Engineer: The target is a bacterial DNA damage-inducible gene product.

Target sequence: MEVFFHYNWQVRKEWMNWCEQLSQETFLKERIGGVGSFAKTLHHIIDVEWSWIRRLECKPDPETTLSQETTLQDIRQLQQMYQYDVQAFVKRWSPSYENRLFDDGHPPLDTWGVIMRHIIAHEIHHIGQLSIWARELDLKPISANVIGRKLS

Starting binder sequence: LSPAERRRVKAIAWAFHDVLDARFREYMARGLSYDEIRRRLEELAEELLSPYGGAFREALREDAEYSLRYFARLM

Structure prediction before any mutation:
Amino acid sequence: MEVFFHYNWQVRKEWMNWCEQLSQETFLKERIGGVGSFAKTLHHIIDVEWSWIRRLECKPDPETTLSQETTLQDIRQLQQMYQYDVQAFVKRWSPSYENRLFDDGHPPLDTWGVIMRHIIAHEIHHIGQLSIWARELDLKPISANVIGRKLS
Amino acid sequence: LSPAERRRVKAIAWAFHDVLDARFREYMARGLSYDEIRRRLEELAEELLSPYGGAFREALREDAEYSLRYFARLM
């Protein structure tokens, strides 16, 4: 469980660093697939991860919006604001929650274990779109390999 | 709201969620963009709320926002 969160955070950091080479125009440019841009994809991944964790903790998850002037630094700041909640929750994760039904009085829900795996898989799916766009720009994408990564 | 009114709000909110979910699944199957799906679901939520007013409508809106946020997390 936790290893895949660490994998996702490492790959996400590498993609954010990779985006430093892009012009602001390229970072925001609408593209075919996924949520439609590098900026939107990074924002979406960070927001969805945090939003699920907030719901699992029965805490508010107000949505932030992108603007036409959103920078990579704005995305880094959003992640910095959210990362304590997310990392603390993942650190507290126990296998005893795996099959527990999450029920906060709102429809519809699954087990805690499925929700946590959804968060992991959802990010991997969206990150895959960044690799396609990188190749369309004739740039080298970030490696998706779990094998060979140092994960703590 | 009274306890009876809160129970009625929850019953209506579950029904609203089912309507929104059916449309979400349709829009995803049609391959609509995530921005378009979001826009259509927000419009539908406002239509579903339109017959209600006051604190009752605002309580229903809170539950509808939970549903809309849920679908955004699935996209």

Analyst: Every structure and outcome here is a model's prediction rather than an experimental measurement.

Engineer: The first design makes D63N and R73W in the binder. Asp63 hydrogen-bonds to target His106. Arg73 lies against target Val48, Ser51 and Trp52 and forms a salt bridge with Asp61, close to the like-charged Arg55. Are the substitutions tolerated without loss of affinity?

Analyst: Yes, predicted affinity is about unchanged, and the starting design remains the baseline. Asn63 keeps the hydrogen bond. Trp73 covers the same patch plus target Arg55 but gives up the salt bridge, and binder Arg69 loses its own bridge to target Asp47. Gains and losses may cancel.

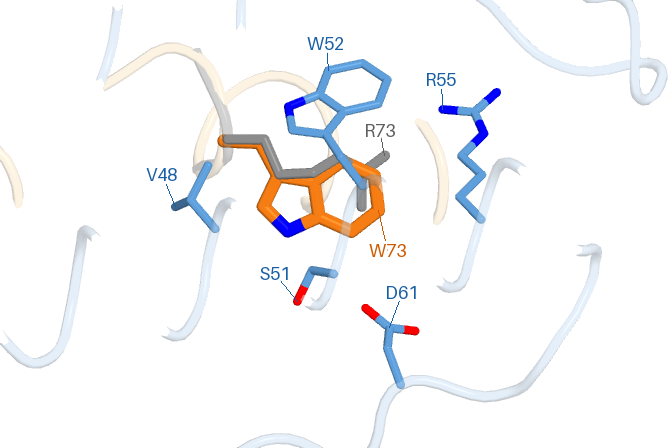
R73W beside target Val48, Ser51, Trp52, Arg55 and Asp61, with the old side chain gray, the new one orange and target residues blue. Dashes in these pictures mark polar contacts in a single prediction; some don't hold up in repeat predictions, and the text doesn't count them.

Engineer: Binder His17 rests on target Pro107, and Arg73 on the patch around Trp52. How would you describe the impact of H17A with R73Y?

Analyst: Strongly negative, most likely. No reliable bound pose emerges, so there are no new contacts to read, and neither substitution can be singled out.

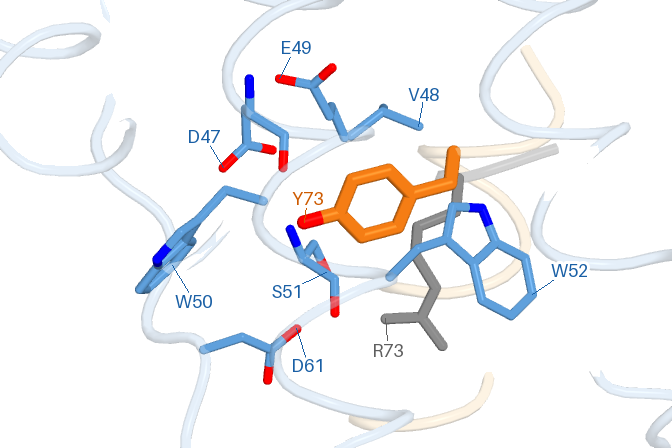
R73Y laid onto the baseline pose, near target Val48, Ser51 and Trp52.

Engineer: Binder Arg69 forms salt bridges with target Asp47 and Asp61 and leans on Glu63. Would R69Y make the binder better?

Analyst: Probably not; it looks worse. Tyr69 only grazes target Asp61 and Glu63, although binder Arg73 picks up the bridge to Asp47. A neutral ring is probably a poor replacement for a flexible positive side chain among these carboxylates.

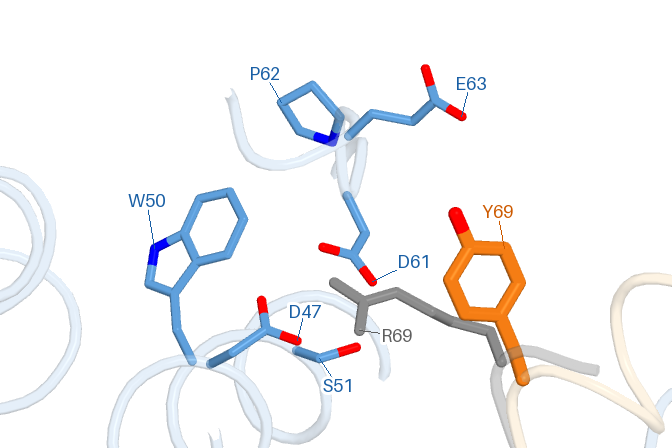
R69Y beside target Asp47, Asp61 and Glu63.

Engineer: Are H17L, R69Y and R73Y tolerated together? The original residues meet target Pro107, the acidic cluster and the Trp52 patch, respectively.

Analyst: No, a large loss of affinity is predicted, with no dependable pose. R69Y is unfavorable alone and plausibly contributes, but each substitution's share is unknown.

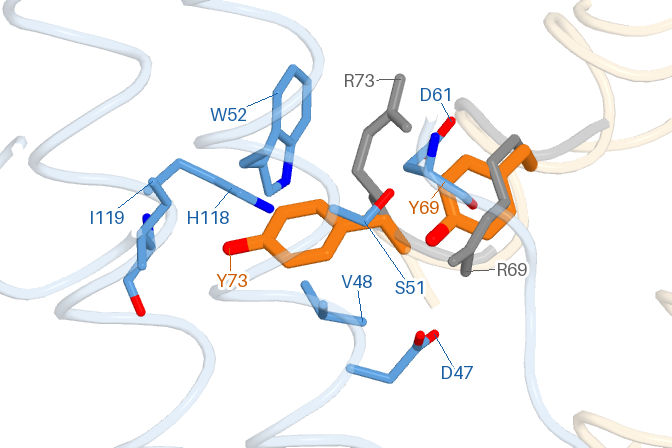
R73Y and R69Y laid onto the baseline pose, near target Asp47, Trp52 and Asp61.

Engineer: Binder Tyr34 sits against Gly34 and Val35 in a target loop. What is the impact of Y34R, combined with R69Q at the acidic cluster and R73Y at the Trp52 patch?

Analyst: Very negative, most likely. The model cannot place this binder with confidence. Glutamine can hydrogen-bond but lacks the charge for Arg69's salt bridges, which may be part of the cause.

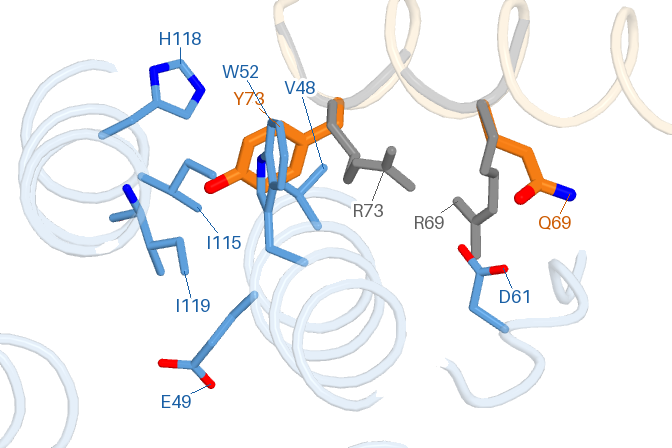
R73Y and R69Q laid onto the baseline pose, near target Val48, Trp52 and Asp61.

Engineer: Would R69Y with R73F make the binder better? Both arginines pair with target Asp61.

Analyst: Probably not; it looks far worse, and its pose is uncertain. Removing both positive charges may leave nothing on this helix to complement target Asp47 and Asp61, whereas with R69Y alone Arg73 could stand in.

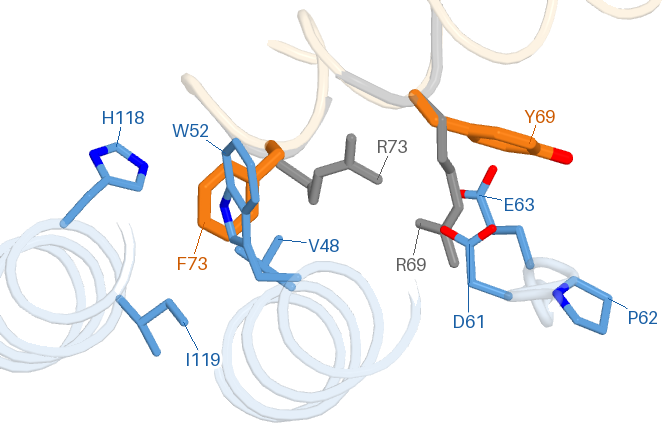
R73F and R69Y laid onto the baseline pose, near target Trp52, Asp61 and Glu63.

Engineer: Is R73L tolerated alone? It again removes the arginine that covers the target's Trp52 patch and pairs with Asp61.

Analyst: Yes, and predicted affinity even improves, so this becomes the baseline. Leu73 nestles against target Val48, Ser51, Trp52 and Arg55 and keeps the backbone hydrogen bond to His118. Binder Tyr66 gains contact with target Asp104, and binder Arg69 with Arg55. Leucine probably suits this largely nonpolar patch while relieving repulsion from Arg55. Tryptophan also removes the charge, with no net gain alongside D63N, so shape seems to matter too.

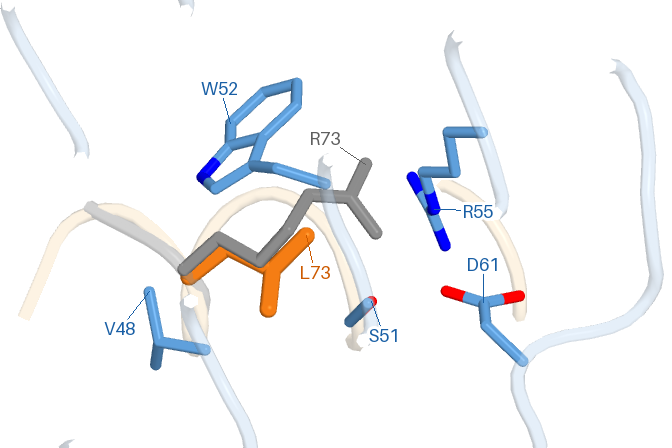
R73L beside target Val48, Ser51, Trp52 and Arg55.

Engineer: Binder Arg69 now bridges target Asp47, Asp61 and Glu63. Binder Tyr70 lies on target Trp52, while Leu74 just brushes Trp52, His118 and His122. How would you describe the impact of R69H, Y70V and L74Y?

Analyst: Strongly negative, most likely, with no trustworthy pose. Histidine is shorter than arginine and mostly neutral, and valine offers less surface than tyrosine. Both charge pairing and packing could suffer, though the effects cannot be separated.

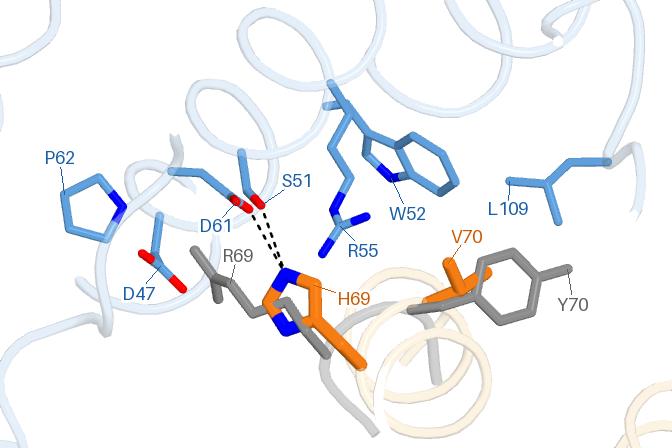
R69H and Y70V beside target Asp47, Trp52 and Asp61.

Engineer: Ala45, in the binder's second helix, has no lasting contact with the target. Would A45V make the binder better?

Analyst: Probably not; it looks unchanged, and the baseline keeps alanine. Val45 does not engage the target either, which probably explains the indifference.

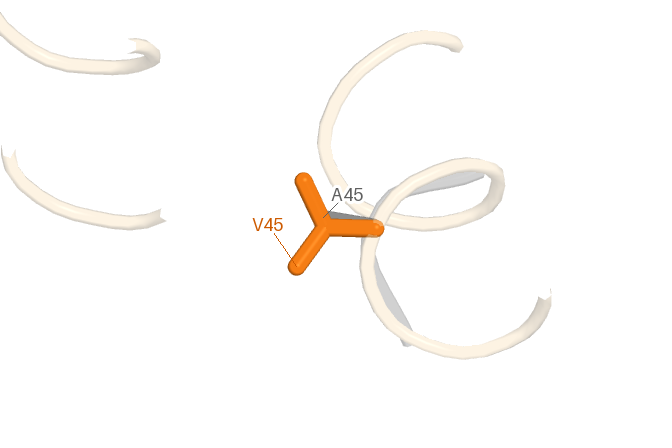
A45V, with no target residue close enough to draw.

Engineer: Binder Tyr66 touches target Arg55, Asp104 and His106 and hydrogen-bonds to Asp104, while Leu73 occupies the Trp52 patch. Are Y66D and L73W tolerated?

Analyst: No, predicted affinity falls sharply, and no convincing pose is found. Asp66 would remove a ring and put negative charge near target Asp104. The earlier tolerance of Trp73 casts suspicion on Y66D, but that was in a different background.

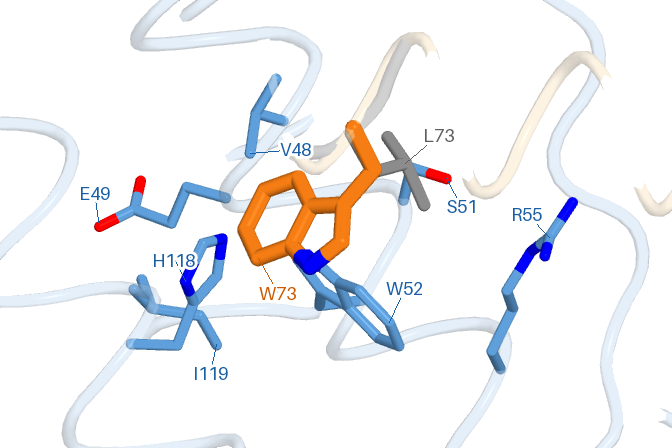
L73W laid onto the baseline pose, near target Val48, Trp52 and Arg55.

Engineer: Binder Phe16 and Asp18 make no steady target contacts, and Asp63 hydrogen-bonds to target His106. What is the impact of F16L, D18G and D63E?

Analyst: Positive, most likely, and all three join the baseline. Leu16 and Gly18 stay out of the interface, and Glu63 keeps the bond to His106. Glutamate's longer reach might ease that bond, but the contacts do not explain the gain or show which substitution supplies it.

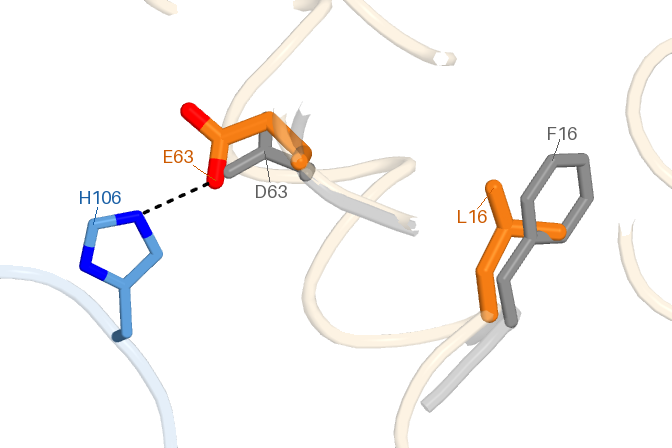
D63E and F16L, shown with target His106.

Engineer: Binder Arg38 forms a salt bridge with the target's Glu63, and the backbone of binder Met75 hydrogen-bonds to target His126. Would R38H with M75H make the binder better?

Analyst: Probably not; it looks far worse. His75 preserves the backbone bond, but His38 loses the bridge, and binder Tyr34 comes off target Gly34 and Val35. The second helix appears to lose some of its anchoring, though M75H may contribute as well.

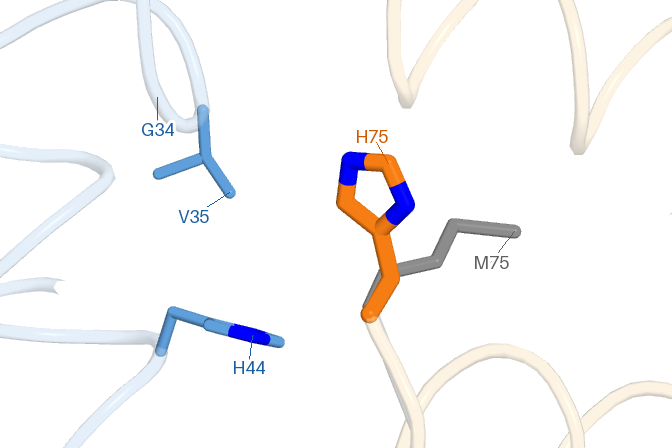
M75H, shown with target Gly34, Val35 and His44.

Engineer: Binder Trp14 rests on target His106 and Pro107, binder Glu63 bonds to His106, and Leu74 skims the Trp52 patch. Are W14L, E63K and L74D tolerated?

Analyst: No, a large drop in affinity is expected. Leu14 scarcely reaches target Gly105 and His106, Lys63 makes no steady contact, and Asp74 only grazes Trp52 and His118. Binder Lys10 also loses a hydrogen bond to the backbone of target Gly105, and binder Tyr70 leaves Pro108. A looser hold on this target loop is a likely cause.

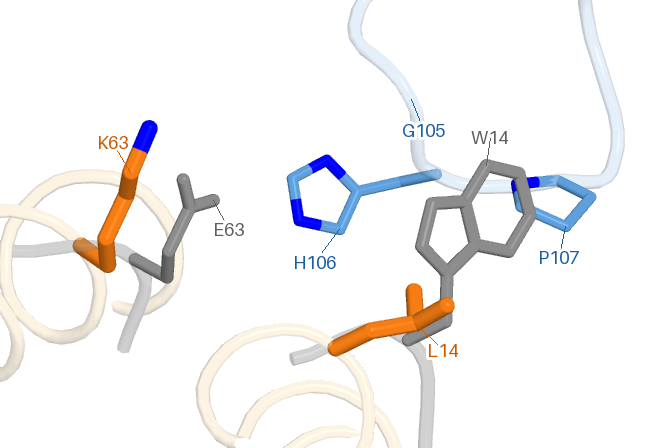
W14L and E63K beside target Gly105, His106 and Pro107.

Engineer: Ala22, in the binder's first helix, has no regular partner on the target. How would you describe the impact of A22P?

Analyst: Negligible, most likely, and it is not carried forward. Pro22 also stays clear of the target. Proline usually strains a helix, so this predicted tolerance should not be generalized.

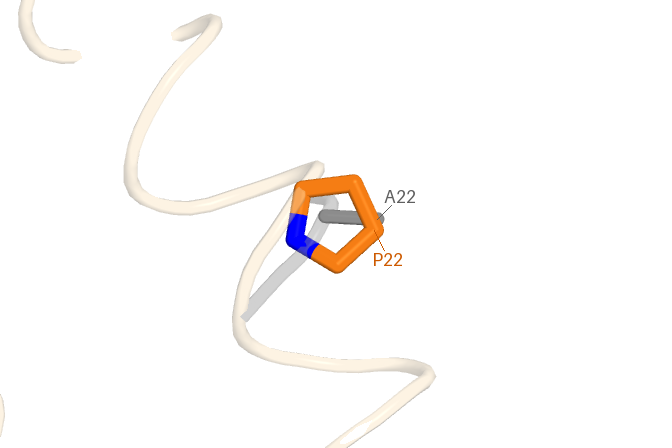
A22P, with no target residue close enough to draw.

Engineer: Neither Ser33, in a binder loop, nor Glu42, in the second helix, consistently touches the target. Would S33G with E42R make the binder better?

Analyst: Probably, yes, and both enter the baseline. Neither new residue makes a steady contact, but binder Tyr34 trades target Gly34 for His44, and binder Arg69 shifts its packing from target Arg55 to Asp61. The effect seems indirect: glycine may let the loop adjust, or added positive charge may suit the acidic cluster.

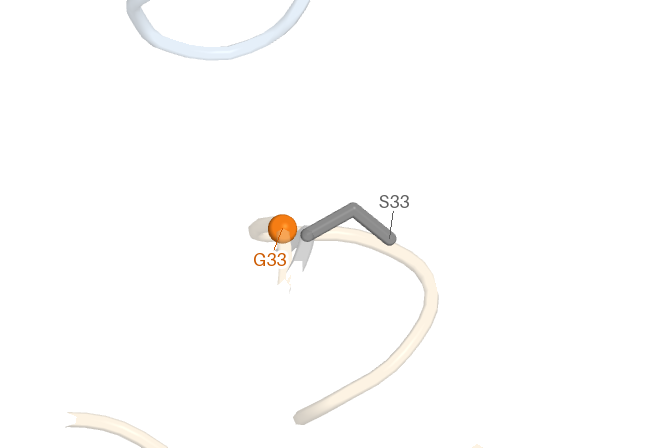
S33G, with no target residue close enough to draw.

Engineer: Is R38N tolerated by itself? Binder Arg38 still pairs with target Glu63.

Analyst: No, affinity is predicted to drop. Asn38 has no lasting contact with the target. Histidine loses the same bridge, so this position probably needs arginine's reach and charge.

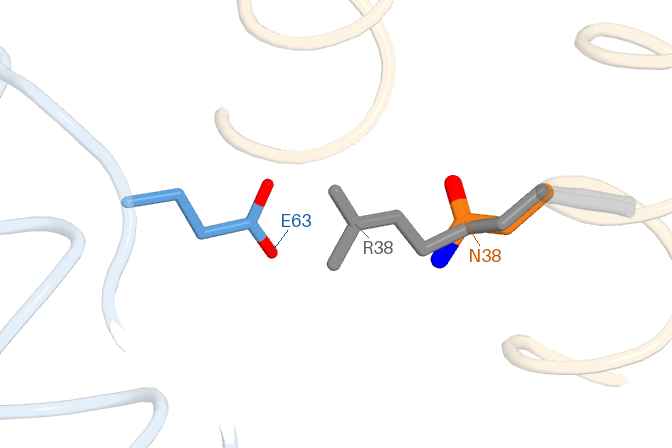
R38N beside target Glu63.

Engineer: Binder Leu73 sits against target Val48, Ser51, Trp52 and Arg55. What is the impact of L73Y?

Analyst: Strongly negative, most likely. Tyr73 adds hydrogen bonds to target Ser51 and Asp61 but loses contact with Arg55. Binder Tyr66 loses its hydrogen bonds to target Arg55 and Asp104, and binder Glu65 ends up near the like-charged target Glu63. Size alone is an unlikely explanation, since tryptophan is tolerated in the first design. Satisfying the tyrosine hydroxyl may instead shift the helix at its neighbors' expense.

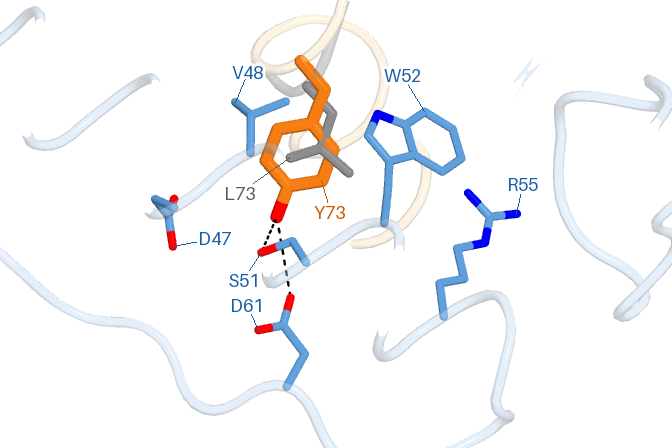
L73Y beside target Val48, Ser51, Trp52, Arg55 and Asp61.

Engineer: Which design is best overall?

Analyst: The one carrying F16L, D18G, S33G, E42R, D63E and R73L. It is predicted to be far better than the start, with a confidently modelled interface.

Final binder sequence: LSPAERRRVKAIAWALHGVLDARFREYMARGLGYDEIRRRLRELAEELLSPYGGAFREALREEAEYSLRYFALLM

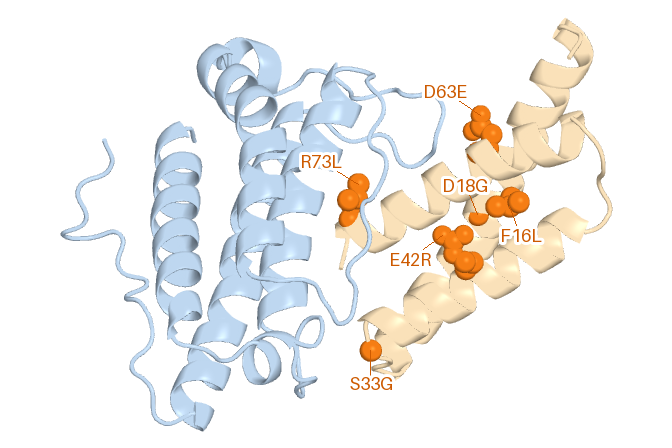
The whole final complex, with the target pale blue, the binder pale orange and side chains that differ from the start as orange spheres.

Engineer: What does this target want from a binder?

Analyst: The predictions favor an interface built on the binder's third helix. Position 73 does best with a moderately sized nonpolar side chain, leucine, against target Val48, Ser51, Trp52 and Arg55. Position 69 favors a long positive side chain for target Asp47, Asp61 and Glu63, as does position 38 on the second helix for Glu63.

The favored design also holds the target loop from Asp104 to Pro108 with the rings of binder Trp14, His17, Tyr66 and Tyr70, plus a hydrogen-bonding partner for His106 at position 63. Binder Tyr34 covers target Val35 and His44. Evidence for these positions comes only from combined substitutions, and the salt bridge from binder Asp35 to target Lys40 is untested.

The predictions argue against tyrosine at 73, neutral replacements for Arg38 or Arg69, and combinations that strip rings from the target loop. An extra hydrogen bond may not repay the neighboring contacts it disturbs, while substitutions outside the interface can still help.